The binder covers a largely helical, strongly acidic surface of iron-regulated protein A (irpA), where aspartates and glutamates lie alongside a few nonpolar loop residues. It is a nanobody that makes contact mainly through its CDR2 and CDR3 loops.

Target sequence: LITNQTIQGFVDQVVVPSYVSVAAGATQLEQALQTYQQAPTAANLEAARQAWRVARDRWEQTECFAFGPADSEGFDGAMDTWPIDRQGLKTAAAQPVEQREDSRKGFHAIEELLFAATEPTLSDRQHLVILATDLTKQAQGLVTRWQQASDQPAYRSVLLSAGSTDSAYPTLNAAGTEIVQGLVDSLSEVASEKIGGPLETQEPDRFESFVSRNTLSDLRNNWTGAWNVYRGQRSDGVAAGSLQQRLQQQHPVIAQQLDQQFATARQALWAIPEPIETNLASPRGKVAVLTAQTAIAAVSDTLERQVLPLVQ

Starting nanobody: EVQLVESGGGLVQPGGSLRLSCAASGFTFSYYAMGWFRQAPGQEREFVARISRYGGSTDYSDSAKGRFTISRDNAKNTVYLQMNSLKPEDTGVYFCAAKRGYKYYPTPASYDYWGQGTQVTVSS

Backbone model:
Amino acid sequence: LITNQTIQGFVDQVVVPSYVSVAAGATQLEQALQTYQQAPTAANLEAARQAWRVARDRWEQTECFAFGPADSEGFDGAMDTWPIDRQGLKTAAAQPVEQREDSRKGFHAIEELLFAATEPTLSDRQHLVILATDLTKQAQGLVTRWQQASDQPAYRSVLLSAGSTDSAYPTLNAAGTEIVQGLVDSLSEVASEKIGGPLETQEPDRFESFVSRNTLSDLRNNWTGAWNVYRGQRSDGVAAGSLQQRLQQQHPVIAQQLDQQFATARQALWAIPEPIETNLASPRGKVAVLTAQTAIAAVSDTLERQVLPLVQ
Amino acid sequence: EVQLVESGGGLVQPGGSLRLSCAASGFTFSYYAMGWFRQAPGQEREFVARISRYGGSTDYSDSAKGRFTISRDNAKNTVYLQMNSLKPEDTGVYFCAAKRGYKYYPTPASYDYWGQGTQVTVSS
């Protein structure tokens, strides 16, 4: 099922461009926060809030491949730890950001200072620039770790050498298992934790991006990231050698089922009224959320029960 | 079958140290984030520490920060909790837990597998 073309497409058409896009979004957020600090107008605040949402969108499309350096070298922790230490964040401005625990920096630390109050204070605006500069550094570092060798090989090279005696992936199927497991875990987590937790408790503040009201966008981007990995590219169409194309050729019934399930999950996610945090309690909102939860779980279930055995 | 087996608990004086271990079997260890929780008599389980699948991200409760260190050895399928500067309020049963996936959550309900626990008692 998995070929060298499959792995190369995954890395070069999805993963690396996605991380480059995140770094670009983080840079734009940093610039918007610098502008807001210098000229704290309502227009500049809104521009900074929108830049955060764009960077967040791009980041949330990378969740299903948060293996390798994203984990082992601490990038995911530094960029995306939640919940944050709200009390410690308020007092951390004097602490060098490189020395802070992950709960006092990253997307959700920026989210707290940028969105929680009607308007950030002068101290908040200064702190936001420090946080965004670090976020940009982390995002750029993650790109570097995938593309460039240093004291460790570029992670691109680790994946592209799958099947060699010295690779972390001793077979093509080992690399394929990592890719498919990432899809399963990301989509299962959306259904069971990101939707399921708040739905079960009926507590809107259990949504990860409650403070900015951005959770529905996060979920839609998680779906988009999984869809891109499945198709082997970020643009429309089906990439040659992609998981989708290989399944269409070798297991067409499974491929047709997955294509339909992805489409159904998309329709359900995009039917949820915005923002999910305030619409969860309404009967229409609750039905829409439950429908999306079920549809996303179905994608994850098919991947786990029918596709994962094919790469083992 | 999945097993998580804690060890290293015991009685220690205030200010002392203990190192807990949790040996895992029955699943692919590197696909799981690992956590430590504790429970005092009459209390709910509370989050102590967690570590990501490959160890690059850690998080601690406010009470554990600066005193406890979580680590893991994927070659040995083992997660550790080094507990320094122990206080009487650290007394309780310490549980190892495993969560499949990339993200962690500090609530017990999010974890897929649990050990049976090891007793830590901090008393003079």
């Amino acid at each position: 099922l998995i070929t060298n073309q499959t792995i190369q497409g995954f890395v070069d058409q999805v993963v690396v461009p996605s991380y480059v896009s995140v770094a670009a979004g983080a840079t734009q957020l940093e610039q918007a926060l610098q502008t807001y600090q210098q000229a704290p107008t309502a227009a500049n605040l809104e521009a900074a809030r929108q830049a955060w949402r764009v960077a967040r969108d791009r980041w949330e499309q990378t969740e299903c491949f948060a293996f390798g350096p994203a984990d082992s070298e601490g990038f995911d922790g530094a960029m995306d730890t939640w919940p944050i230490d709200r009390q410690g964040l308020k007092t951390a401005a004097a602490q060098p950001v490189e020395q802070r625990e992950d709960s006092r920096k990253g997307f959700h630390a920026i989210e707290e200072l940028l969105f929680a109050a009607t308007e950030p204070t002068l101290s908040d605006r200064q702190h936001l620039v420090i946080l965004a500069t670090d976020l940009t550094k982390q995002a750029q570092g993650l790109v570097t770790r995938w593309q460039q060798a240093s004291d460790q090989p570029a992670y691109r090279s680790v994946l592209l050498s799958a099947g060699s005696t010295d690779s972390a992936y001793p077979t093509l199927n080992a690399a394929g298992t990592e890719i498919v497991q990432g899809l399963v875990d990301s989509l299962s987590e959306v259904a069971s934790e990101k939707i399921g937790g708040p739905l079960e408790t009926q507590e809107p503040d259990r949504f990860e991006s409650f403070v900015s009201r951005n959770t529905l966008s996060d979920l839609r981007n998680n779906w988009t990231g999984a869809w891109n990995v499945y198709r082997g590219q970020r643009s429309d169409g089906v990439a040659a050698g992609s998981l989708q194309q290989r399944l269409q050729q070798q297991h067409p019934v499974i491929a047709q089922q997955l294509d339909q399930q992805f489409a159904t999950a998309r329709q359900a996610l995009w039917a949820i009224p915005e923002p999910i945090e305030t619409n969860l309690a309404s009967p229409r909102g609750k039905v829409a959320v439950l429908t999306a939860q079920t549809a996303i779980a179905a994608v994850s279930d098919t991947l786990e029960r029918q596709v994962l055995p094919l790469v083992q | 079958e999945v097993q998580l087996v804690e060890s290293g608990g015991g009685l220690v004086q205030p200010g002392g140290s203990l190192r807990l271990s949790c040996a895992a079997s029955g699943f692919t260890f590197s696909y799981y984030a690992m956590g430590w929780f504790r429970q005092a008599p009459g209390q709910e389980r509370e989050f102590v520490a967690r570590i990501s699948r490959y160890g690059g991200s850690t998080d601690y409760s406010d009470s554990a920060k600066g005193r406890f260190t979580i680590s893991r050895d994927n070659a040995k399928n083992t997660v550790y909790l080094q507990m320094n500067s122990l206080k009487p309020e650290d007394t309780g049963v310490y549980f190892c837990a495993a969560k499949r996936g990339y993200k962690y959550y500090p609530t017990p309900a999010s974890y897929d597998y649990w050990g049976q626990g090891t007793q830590v008692t901090v008393s003079s």

All structures and binding effects here are model predictions, and experiments might show something different. Numbering runs sequentially along each chain and follows no antibody scheme. Mutations are always in the binder, and each mutant is made from, and compared with, the best design so far.

## Mutant 1

What does R53K+Y54S do in CDR2? Both original residues hydrogen-bond to target D71 through their backbones. Binder R53 also forms a salt bridge with target E178, while Y54 rests against target D71 and S72.

Result: The mutant ranks lower and is dropped. The serine adds hydrogen bonds to target D71 and S72, but the lysine loses the E178 bridge. That loss, or the missing aromatic ring, may outweigh the new bonds.

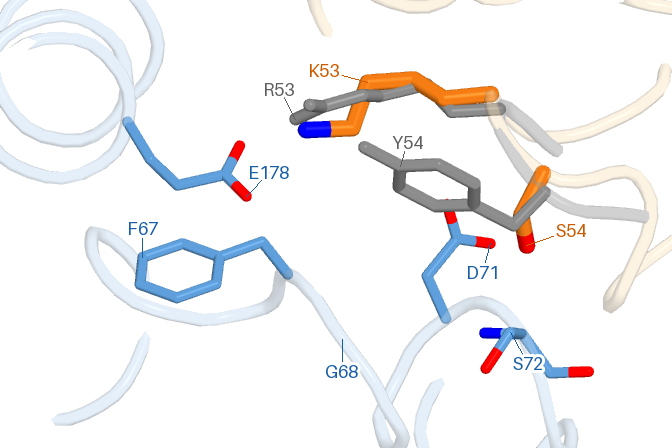
R53K+Y54S near target D71, S72 and E178, with old side chains gray, new ones orange and target residues blue. The close-ups each come from a single predicted structure, whose polar contacts are dashed; the text follows the consensus of the predictions, so the two can differ.

## Mutant 2

How does R50L+S57K+T107E fare? Binder R50 (CDR2) and T107 (CDR3) make no lasting target contact, and S57 (CDR2) only grazes target D71, G77, T81 and D102.

Result: It is a far poorer predicted binder and is discarded. No reliable pose emerges, so the cause is unclear, though an added glutamate may suit this acidic surface badly.

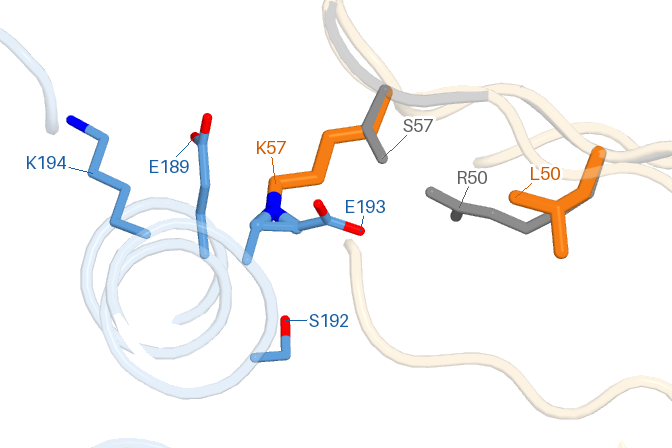
R50L+S57K, with the old binder overlaid on the new pose and target E189, E193 and K194 drawn.

## Mutant 3

Does T28I+R50L matter, when neither T28 in CDR1 nor R50 consistently touches the target?

Result: The pair is predicted to diminish binding and is not kept. Neither new side chain engages the target, so the contacts do not explain the decline.

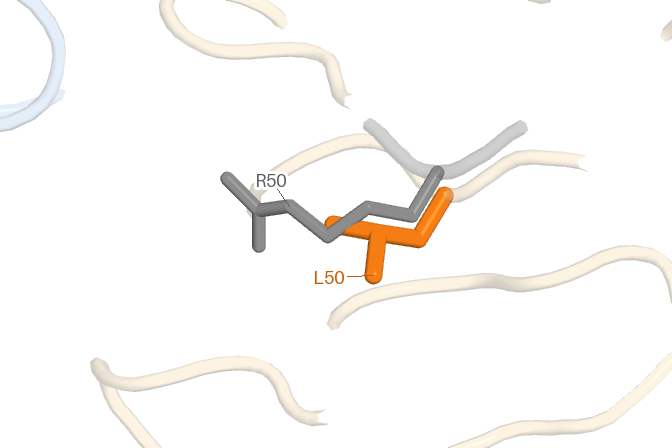
R50L, with no target residue near enough to draw.

## Mutant 4

What about R50L+S57H, which replaces the same arginine and the serine lying loosely beside target G77 and T81?

Result: It ranks slightly lower, so the starting design stays. The histidine lies against target G77 and hydrogen-bonds to T81 and D102. A cost from R50L might offset these contacts, but the two mutations are not separated.

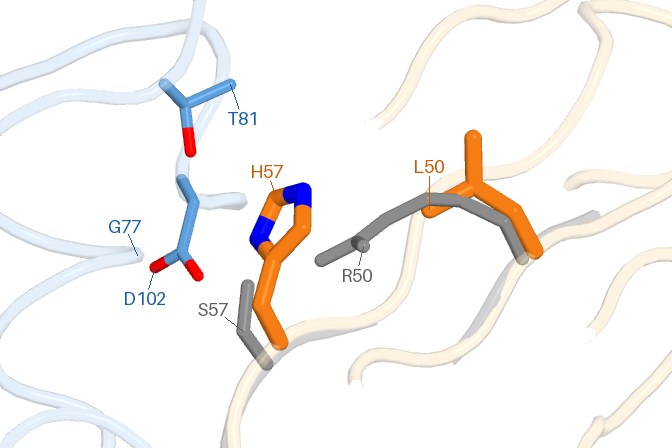
R50L+S57H with target G77, T81 and D102.

## Mutant 5

What follows from S30D+R50L+Y54R+S57Q+T107Y, spread over all three CDRs? Of the old residues, only Y54 makes firm contact, at target D71 and S72.

Result: This is a better predicted binder, and all five mutations carry forward. Binder R54 keeps the tyrosine's contacts and bridges to target E178, Q57 hydrogen-bonds to target T81, and Y107 leans on target R206. Binder D30 and L50 make no lasting contact. The broader interface may explain the gain, but this mutant cannot show which mutation is responsible.

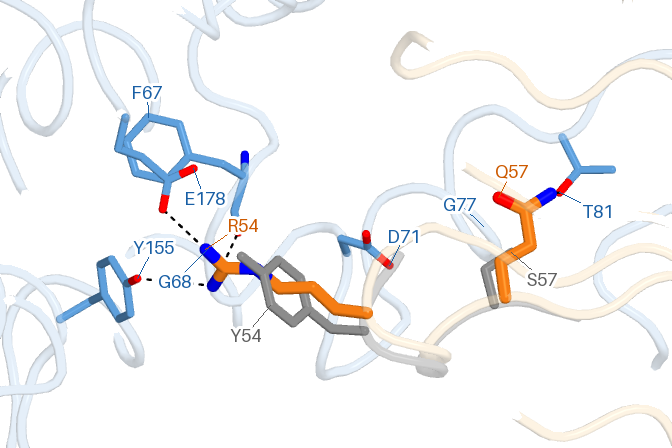
Y54R+S57Q among target D71, G77, T81 and E178.

## Mutant 6

What happens when R54Y restores the tyrosine, removing an arginine that pairs with target E178?

Result: The ranking is about the same, and R54 stays. Tyrosine loses the salt bridge but retains the backbone bond to target D71 and the packing on D71 and S72. These shared contacts seem to matter more here than charge.

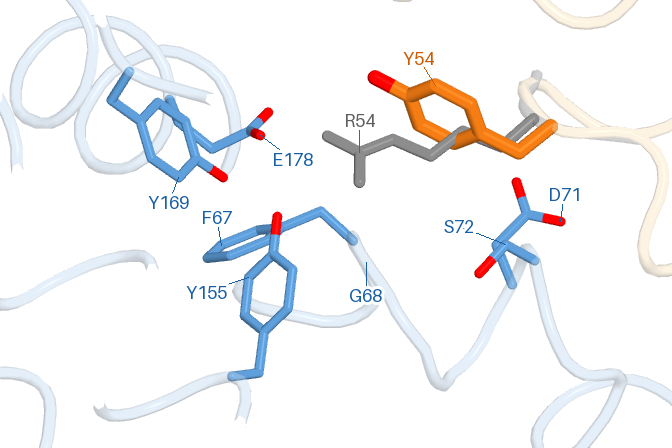
R54Y beside target D71, S72 and E178.

## Mutant 7

How does the design respond to R53L+G56N+Y102P? Binder R53 now bridges to target D185, and the G56 backbone bonds to target D71. In CDR3, Y102 nestles among target E63, C64, A66, G182, D185 and S186.

Result: The mutant ranks lower and is set aside. It adopts a different pose, with L53 making no lasting contact, N56 against target E101 and P102 against target D76. Losing both a salt bridge and a well-packed ring probably unsettles the original arrangement.

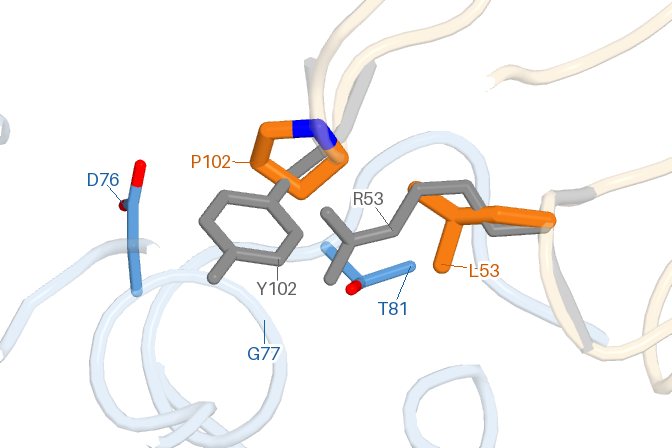
R53L+Y102P, with the old binder overlaid on the new pose and target D76, G77 and T81 drawn.

## Mutant 8

What does T58K do by adding a positive charge at a CDR2 position with no stable target contact?

Result: Predicted binding is essentially unchanged, and T58 is retained. The lysine also fails to engage the target, which suggests that added charge needs a partner within reach.

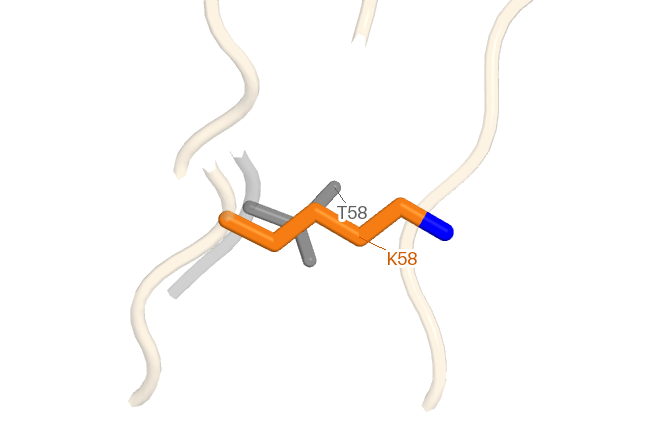
T58K, with no target residue close enough to show.

## Mutant 9

What is the effect of Y31W, which enlarges the CDR1 ring resting on target Q181?

Result: The mutant ranks about level and is not adopted. Tryptophan touches target T177 as well as Q181, but the extra contact appears to add little.

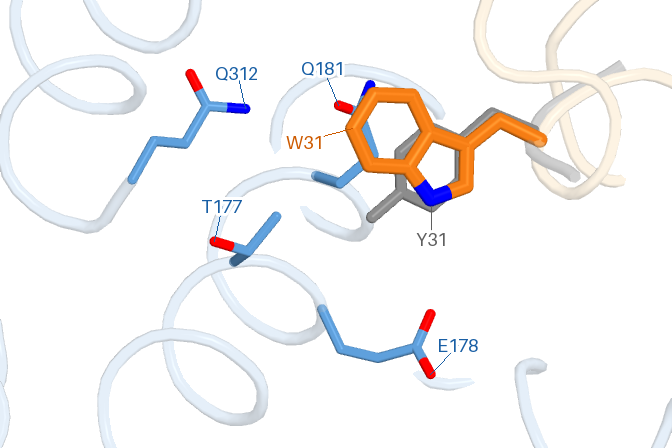
Y31W near target T177, E178 and Q181.

## Mutant 10

How does Y107W fare in CDR3, where the tyrosine lies against target R206?

Result: It is predicted to boost binding and becomes the best design so far. Tryptophan keeps the R206 contact and also reaches target W82 and P83. Its larger ring likely covers more of this nonpolar patch, although binder S110 loses its hydrogen bond to target E193.

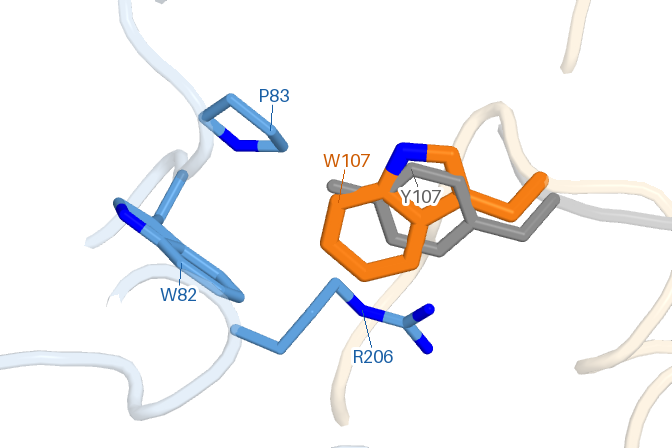
Y107W with target W82, P83 and R206.

## Mutant 11

What does R100N+W107N do in CDR3? Binder R100 forms salt bridges with target D185 and E304, and W107 covers target W82, P83 and R206.

Result: The mutant ranks far lower and is discarded. It cannot be placed on the target with confidence. Short, neutral asparagine presumably replaces neither the charge nor the broad ring, though each mutation's share of the loss is unknown.

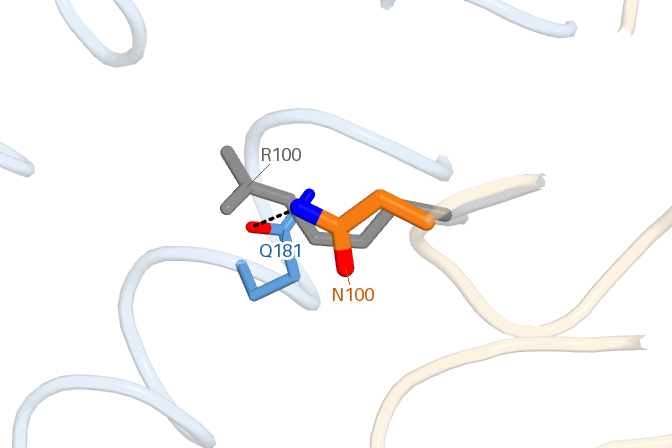
R100N, with the old binder overlaid on the new pose and target Q181 drawn.

## Mutant 12

What comes of Y31W+Q57S+W107Y? Binder Y31 touches target Q181, Q57 rests on target G77 and bonds to T81, and W107 spans target W82, P83 and R206.

Result: The combination ranks higher and is carried forward. Binder W31 lies against target E178 and Q181, S57 hydrogen-bonds to the backbone of target G77, and Y107 keeps only target R206. This design differs from mutant 9 by Q57S alone, which indirectly credits the serine. Its small side chain may fit better beside the target backbone.

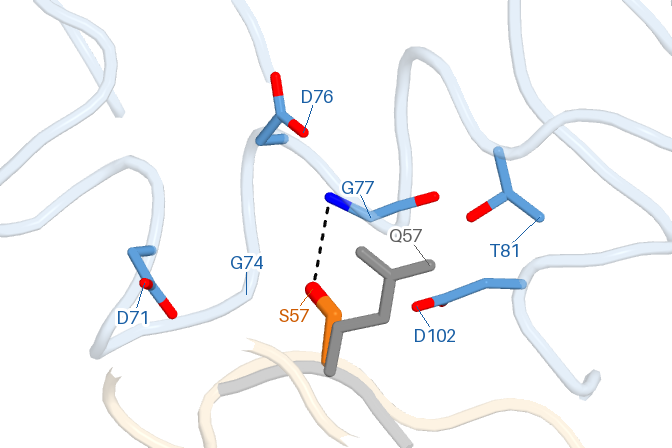
Q57S near target D76, G77 and T81.

## Mutant 13

What does T58K do in this setting, where the threonine just brushes target D102?

Result: The ranking hardly moves, and the mutation is left out. Lysine likewise only skims D102, forming no salt bridge.

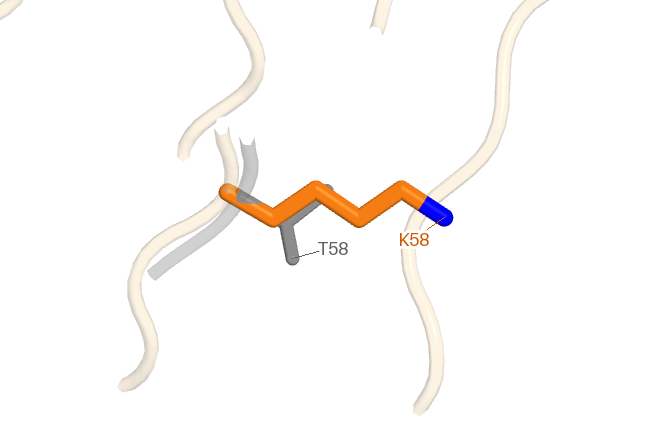
T58K, shown without target residues because none is near enough.

## Mutant 14

How does R53F+K99R+R100Y turn out? All three original residues form salt bridges: R53 with target E178 and D185, K99 with target E189, and R100 with target D185 and E304.

Result: The mutant is a far poorer predicted binder, has no dependable pose and is dropped. K99R preserves charge, so replacing the two arginines with neutral rings is the likelier cause, although no mutation is tested alone.

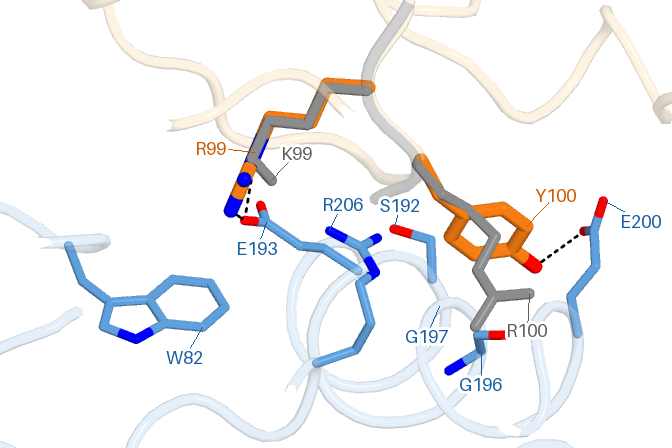
K99R+R100Y, with the old binder overlaid on the new pose and target W82, E193 and R206 drawn.

## What does this target want from a binder?

The best design overall is mutant 12, which carries S30D+Y31W+R50L+Y54R+T107Y relative to the start. It ranks far higher than the starting design, and its interface is predicted with confidence.

Final nanobody: EVQLVESGGGLVQPGGSLRLSCAASGFTFDWYAMGWFRQAPGQEREFVALISRRGGSTDYSDSAKGRFTISRDNAKNTVYLQMNSLKPEDTGVYFCAAKRGYKYYPYPASYDYWGQGTQVTVSS

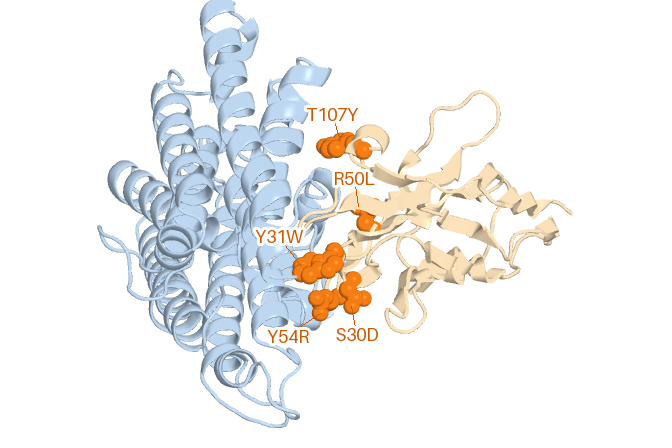
The final complex, with the target pale blue, the binder pale orange and side chains that differ from the start as orange spheres.

The predictions favor long, positive side chains placed where they can reach the target's acids. Binder R53 pairs with target E178 and D185, K99 with E189, R100 with D185 and E304, and K103 with D76 and D80. Framework K65 adds bridges to target D85 and E101. Extra charge at binder position 58 brings no clear gain.

They also favor aromatic packing from CDR3: Y102 against target C64, A66 and F67, Y105 against target W82, and a ring at 107 against target R206. Tryptophan outranks tyrosine at 107 in the direct comparison, although the best design has tyrosine. Elsewhere in the binder, position 31 accepts either ring, 54 accepts arginine or tyrosine, and 57 appears to prefer serine to glutamine.

The changes to avoid, on these predictions, are those that remove the arginines at binder positions 53 and 100 or the rings at 102 and 107. Every mutant that does so ranks lower, though each also carries other mutations.